The starting design is an 84-residue helical minibinder that sits against shikimate kinase from Marinilabiliaceae, mainly through its first two helices.

Target sequence: MTQRVYLIGFMGSGKSTLGRWLADTMEGWTFLDLDHFIENKFHKTIAQIFDEKGEQGFRQIEAMCLNEVSSFEKVIIGAGGGTPCFFDNMEVMNNSGLTIYLQLRPEVIYQRLQTSKTQRPLISGMQGIELLNFIKHKLSQREPYYLKAKLIADAENWKIVDFVKAIAKHS

Starting design: GVDEKVDAAKDIFLETIAYFAKRNLALADSALDQYAYFDHRLDEAETDEEKERILRDMIKMQKKFLRMGGLAGSPFEKGLNKLE

The two are predicted to dock like this:
Amino acid sequence: MTQRVYLIGFMGSGKSTLGRWLADTMEGWTFLDLDHFIENKFHKTIAQIFDEKGEQGFRQIEAMCLNEVSSFEKVIIGAGGGTPCFFDNMEVMNNSGLTIYLQLRPEVIYQRLQTSKTQRPLISGMQGIELLNFIKHKLSQREPYYLKAKLIADAENWKIVDFVKAIAKHS
Amino acid sequence: GVDEKVDAAKDIFLETIAYFAKRNLALADSALDQYAYFDHRLDEAETDEEKERILRDMIKMQKKFLRMGGLAGSPFEKGLNKLE
């Protein structure tokens, strides 16, 4: 019986919103944001941890915390976009629960990142296409890890009921 | 108000990431991960006081990336200074 569901995917994929809705829908389940768990355990923000220990130190802490939460029961875990790409983290998640990749097109991710409504001149003159191309590049580097998930979900079109059914089917 | 400052800081952050994407992929990669973290925290914030604290931390992190990328004193940093 499935006791842990891991939501993974690129930024802008809606992991936290979906995770909270799933936990509210699935009786007895709770949502755990991995970044919040880290912050509570160390009494520091992620930004403070990065500042003090750099990325390598943060990723080591993240992997340790992931191993800890992998034994929690009836939990929906929202992992950061980079989490699956380091150490054996994808294996830890796949061996301890159901992994769901929230797949989005890079164009949709790009649109979701642009939240400003104010027209402002670009400081550097940089075009939005450069950011979109970087998102495509970064996704191409990360997606091979995400595709190791047990379930690939169309995050653009799936509704909460689709996720609940898929989780039940995999249990 | 604080929402306008947040939007401006986010725009500068995304421009900085785009700039690094053409020059230093590892730096762009780290910066985008930090952008995602701050964007998420700003979406969770319920008060202007929380947003102000997150904004200050985000600007501090942006300035760190700018120094790492050789952009101290750049238009990016000057833009951030106006938001403090």

All structures and outcomes are computed, so every effect on binding is a prediction.

Binder helix 1 lies along a hydrophobic patch formed by target Leu122, Ile123, Leu131 and Phe134. Helix 2 runs from that phenylalanine into more polar surface, where binder Asp33 forms salt bridges with target Arg59, Lys138 and Arg142. Helix 3 reaches target Ala47 and Asp51. Each trial alters the incumbent, the best binder so far, and its changes are discarded unless it ranks higher.

Trial 1 changes Ala21 to Ile, Tyr35 to Phe and Glu44 to Lys, and ranks far lower. No reliable pose emerges, so only the old contacts offer clues. Lysine may repel target Arg20, the former partner of Glu44, and isoleucine may crowd target Phe134. Phenylalanine lacks the hydroxyl that bonds to the backbone of target Leu113.

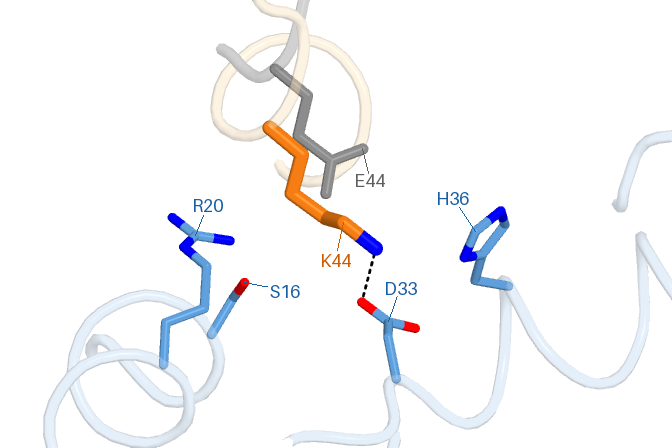
Glu44 to Lys, with the old side chain gray, the new one orange, and target Ser16, Arg20, Asp33 and His36 blue. In every panel, a dashed line is a polar contact in that particular model; the text counts only contacts that most of the models share.

Trial 2, Asp29 to Ser, His40 to Gln and Phe76 to Ile, is predicted to strengthen binding and becomes the incumbent. Ser29 trades a salt bridge with target Lys138 for a hydrogen bond, keeping the backbone bond. Gln40 preserves hydrogen bonds to target Ser16 and Asp33, while Ile76 loses contact with target Ser124. Binder Asp7 also gains bonds to the backbone of target Lys117 and Thr118. Neutral hydrogen-bonding groups may suit these sites, but no change is isolated.

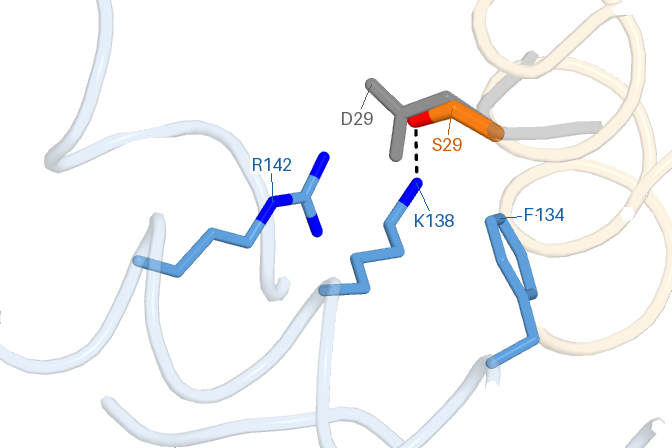
Asp29 to Ser beside target Phe134, Lys138 and Arg142.

In trial 3, Leu32 to Tyr with Asp39 to Asn underperforms in silico. Tyr32 gives up target Met11, which Asn39 picks up, and adds target Phe10, Leu113, Ile135 and Lys138. Despite its wider reach, the polar-tipped ring may fit this largely hydrophobic site less well than leucine.

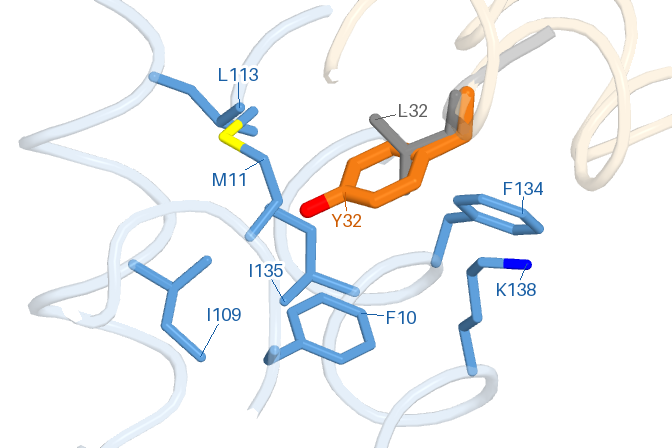
Leu32 to Tyr among target Phe10, Met11, Leu113 and Phe134.

Trial 4 changes Ala21 to Val and Ala28 to Val, and is predicted to weaken binding greatly. Both valines still meet target Phe134, and Val21 adds target Glu130, but binder Ile17 loses the phenylalanine. The branched side chains probably keep that ring from settling between the helices.

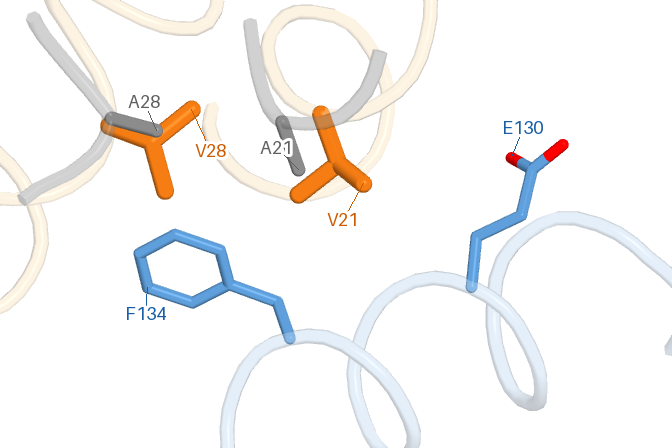
Ala21 to Val and Ala28 to Val near target Glu130 and Phe134.

With Glu15 to Lys, Leu32 to Ala and Asp39 to Asn, trial 5 ranks lower. Lys15 adds target Ile123, and Ala32 still meets target Met11 and Phe134 but presumably fills less space. Both Leu32 replacements come with Asn39, which could also explain their losses.

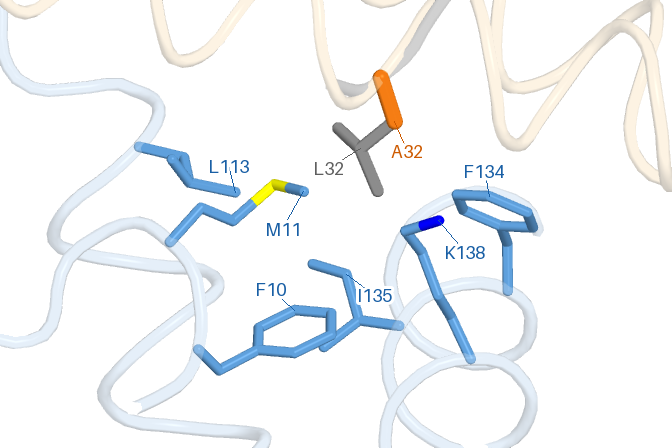
Leu32 to Ala among target Met11, Phe134 and Lys138.

Trial 6, Lys10 to Arg and Ala18 to Ile, ranks about level with the incumbent. Arg10 adds a hydrogen bond to the backbone of target Leu113, and Ile18 extends beyond target Gln127 to Ile123, Glu130 and Leu131. Contacts lost elsewhere on binder helix 1 may offset these gains.

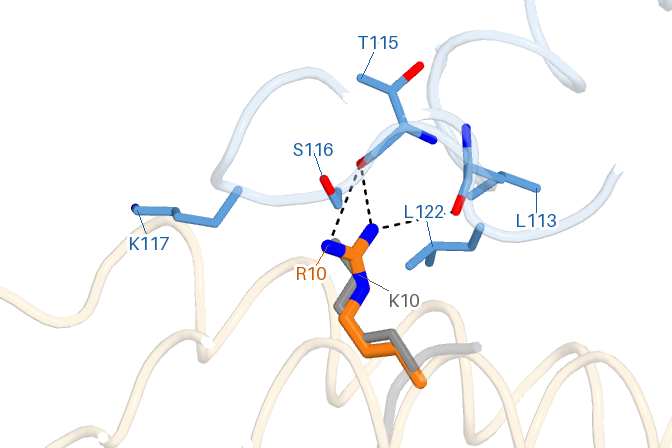
Lys10 to Arg near target Leu113, Thr115 and Leu122.

Trial 7, Gln34 to Met and Ala36 to Gly, outperforms the incumbent in silico, and both changes carry forward. Met34 retains target Phe50 and adds target Ala47, whereas Gly36 largely withdraws from target Met11. A flexible nonpolar chain plausibly suits the Ala47 and Phe50 surface better than an amide.

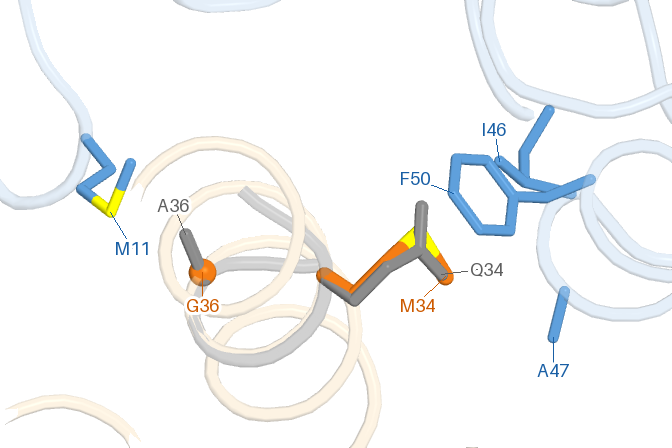
Gln34 to Met and Ala36 to Gly with target Met11, Ala47 and Phe50.

In trial 8, Asp57 to Glu, Glu77 to Asp and Glu84 to Leu are predicted to be tolerated, without gain. The longer Glu57 reaches target Thr45 and Ala47, hydrogen bonding to the threonine, while the other two stay off the interface. Competition from water may make such a bond worth little.

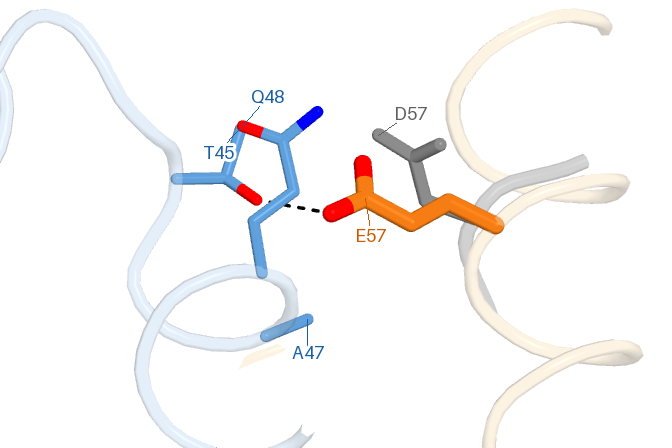
Asp57 to Glu beside target Thr45, Ala47 and Gln48.

Trial 9 changes Glu4 to Gln, Leu25 to Ala and Glu44 to Asp, leaving the ranking essentially unmoved. Ala25 only grazes target Phe134, and Asp44 loses target His36 but keeps the salt bridge to target Arg20. Binder Gln40 loses its hydrogen bonds as binder Arg41 pairs with target Asp33, possibly in compensation.

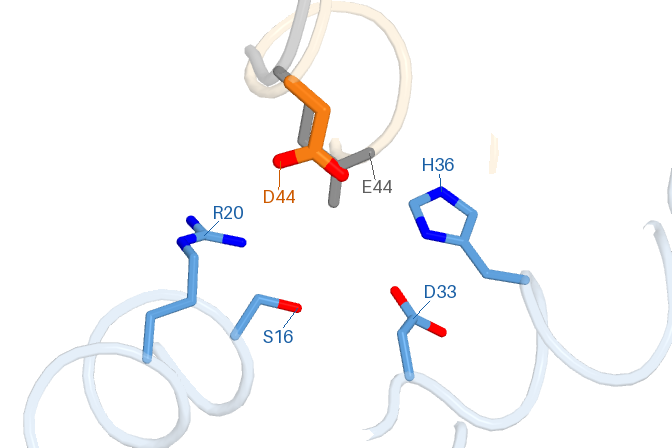
Glu44 to Asp near target Arg20, Asp33 and His36.

Leu14 to Gly, Ala18 to Gly and Asp43 to Tyr, in trial 10, are predicted to diminish binding sharply. Gly14 surrenders most of leucine's packing against target Leu122, Ile123 and Leu131, and binder Asp33 loses target Lys138. Gly18 and Tyr43 hardly engage the target. The glycines probably both strip hydrophobic cover and loosen helix 1.

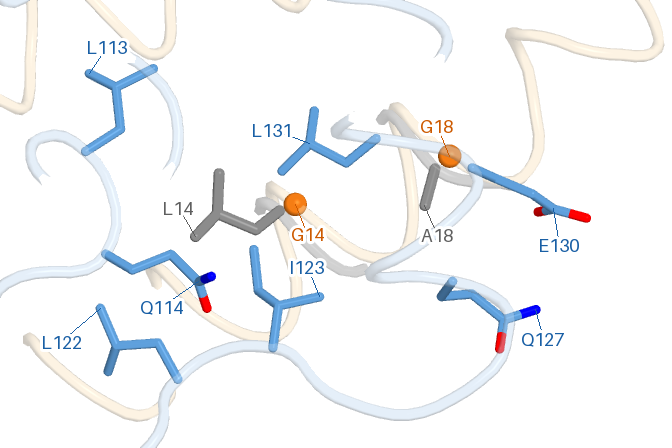
Leu14 to Gly and Ala18 to Gly facing target Leu122, Ile123, Gln127 and Leu131.

Trial 11 combines Ala28 to Leu, Tyr35 to Trp and Phe65 to Tyr, and ranks far lower. Leu28 loses target Phe134, and Tyr65 loses target Phe50. Trp35 gains target Met11 but forfeits the backbone bond to target Leu113. Binder Ser29 and Asp33 also lose bonds to target Lys138, suggesting that added bulk displaces helix 2.

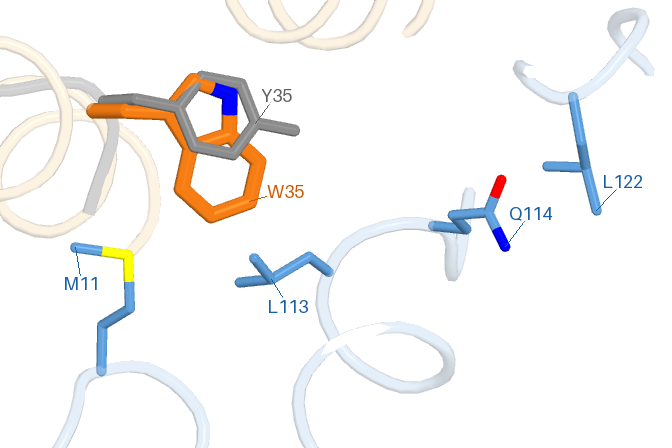
Tyr35 to Trp near target Met11 and Leu113.

In trial 12, Asp3 to Trp, Leu14 to Phe and Leu25 to Met are predicted to be damaging. Trp3 rests against target Lys117, Phe14 adds target Leu113 and Gln114, and Met25 adds target His137. However, binder Met61 and Phe65 leave target Phe50, so bulk on helix 1 may tilt helix 3 away.

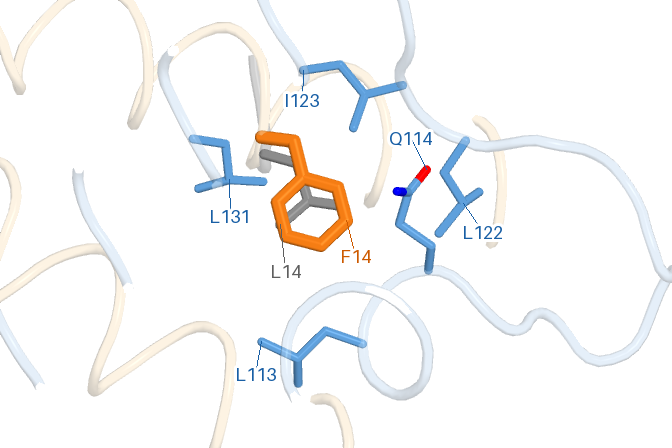
Leu14 to Phe among target Leu113, Gln114, Leu122, Ile123 and Leu131.

Trial 13, Asp11 to Glu, Gly36 to Ala and Asn81 to Asp, roughly matches the incumbent in silico. Glu11 keeps target Leu122, Ala36 regains target Met11, and Asp81 stays clear. Since restoring alanine has no apparent cost here, Met34 is the likelier source of the gain in trial 7.

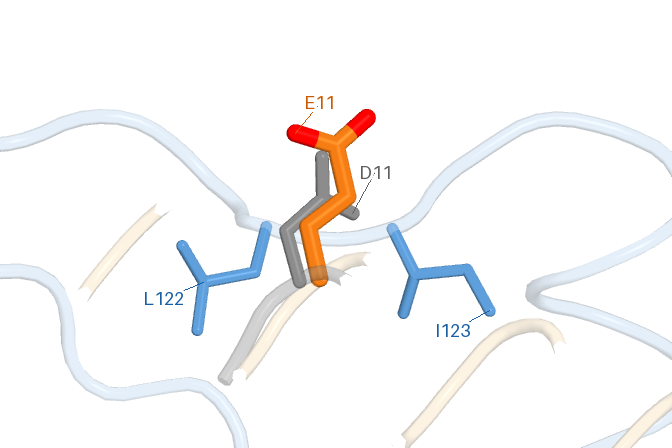
Asp11 to Glu beside target Leu122 and Ile123.

Trial 14 changes Thr16 to Met, Ala18 to Gly and Glu52 to Arg, and is predicted to weaken binding. Positions 16 and 52 make no lasting contact before or after. Gly18 loses target Gln127, and binder Leu14 leaves target Leu122 and Ile123. Glycine may again destabilize the helix.

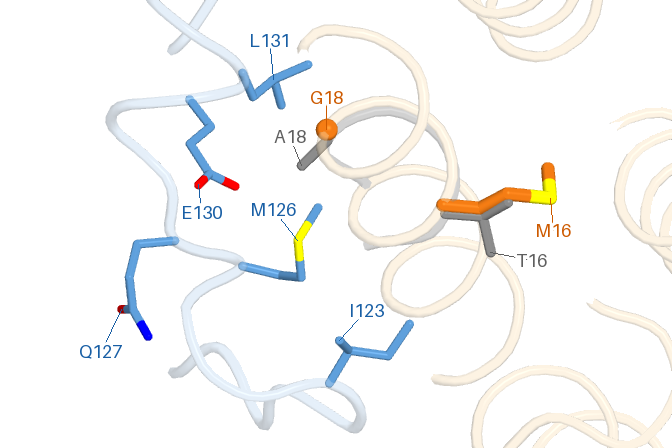
Ala18 to Gly and Thr16 to Met with target Met126, Gln127 and Glu130.

In trial 15, Ala28 to Arg, Asp33 to Glu and Tyr35 to Lys underperform severely in silico. The binder cannot be placed with confidence. Arginine may crowd target Phe134, glutamate may overreach the site at target Arg59, Lys138 and Arg142, and lysine removes the ring that lay against target Leu113.

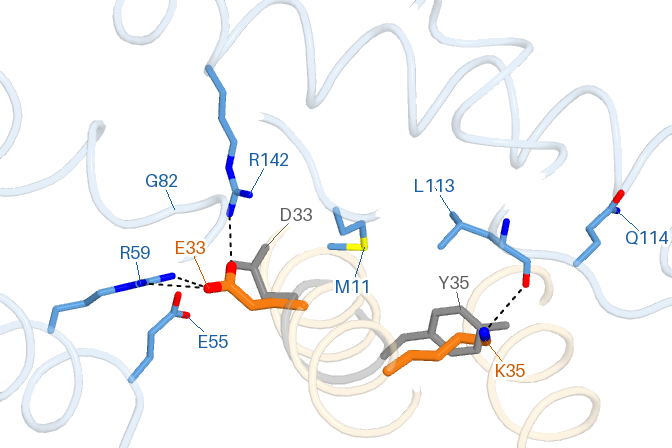
Asp33 to Glu and Tyr35 to Lys with target Arg59, Leu113 and Arg142.

Trial 16, Ser30 to Gln and Ile76 to Phe, is predicted to be neutral. Gln30 drops the hydrogen bond to target Glu55, and Phe76 remains off the target. Binder Leu14 loses the same contacts as in trial 14, so that loss alone does not explain the earlier result.

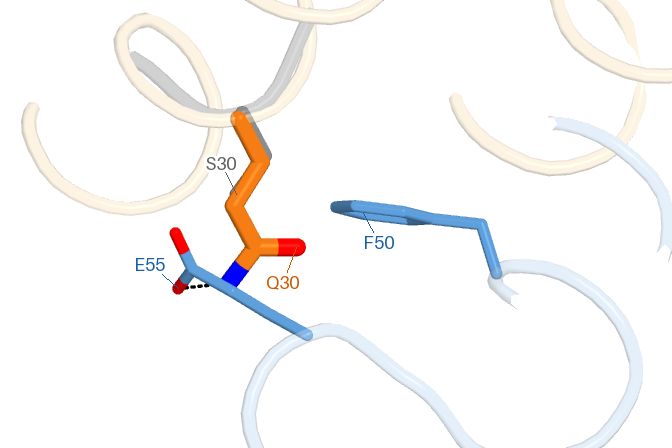
Ser30 to Gln near target Phe50 and Glu55.

With Leu42 to Phe and Asp57 to Glu, trial 17 ranks about the same. Phe42 finds no stable partner, and Glu57 again reaches target Thr45 and Ala47, supporting the inference that these contacts add little.

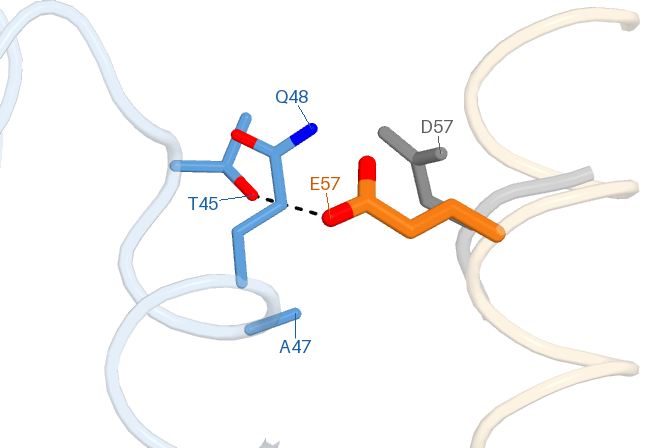
Asp57 to Glu with target Thr45, Ala47 and Gln48.

Trial 18 changes Glu15 to Tyr, Lys22 to Arg and Lys60 to Tyr, and is predicted to leave binding much as it is. Tyr15 settles against target Gln127, Arg22 keeps target Glu130, and Tyr60 gains a hydrogen bond to target Asp51. These polar partners may be served equally well by water.

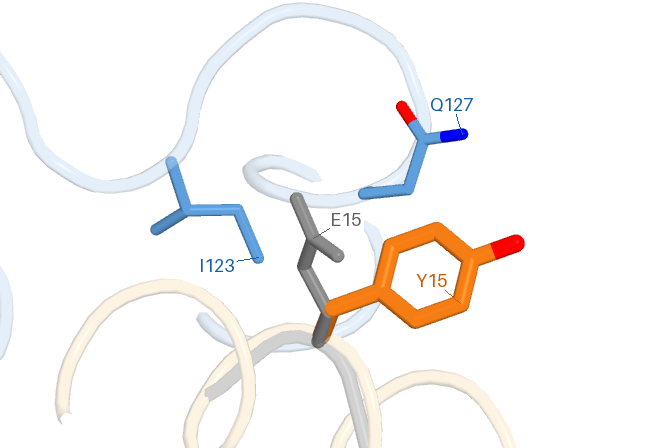
Glu15 to Tyr beside target Ile123 and Gln127.

The best design is that of trial 7, which ranks far higher than the start and has a confidently predicted interface. It carries Asp29 to Ser, Gln34 to Met, Ala36 to Gly, His40 to Gln and Phe76 to Ile.

Final design: GVDEKVDAAKDIFLETIAYFAKRNLALASSALDMYGYFDQRLDEAETDEEKERILRDMIKMQKKFLRMGGLAGSPIEKGLNKLE

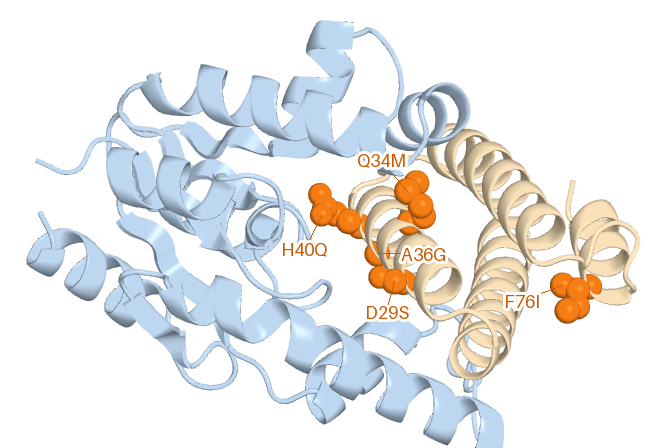
The final complex, with the target pale blue, the binder pale orange and side chains differing from the start as orange spheres.

For this target, the predictions favor closely fitted nonpolar side chains: alanines at binder positions 21 and 28 around target Phe134, leucine at 14 on target Leu122, Ile123 and Leu131, leucine at 32 by target Met11, and methionine at 34, joining binder Met61 and Phe65 on target Phe50. The favored designs also keep aspartate at 33 against the target's basic cluster, tyrosine at 35 for the backbone of target Leu113, an acid at 44 facing target Arg20, and neutral hydrogen-bonding residues at 29 and 40. Although combined changes leave individual effects uncertain, the predictions argue against bulk at 21 or 28, glycine at 14 or 18, replacing Tyr35 and reversing the charge at 44. Extra contacts at the polar rim bring little predicted benefit.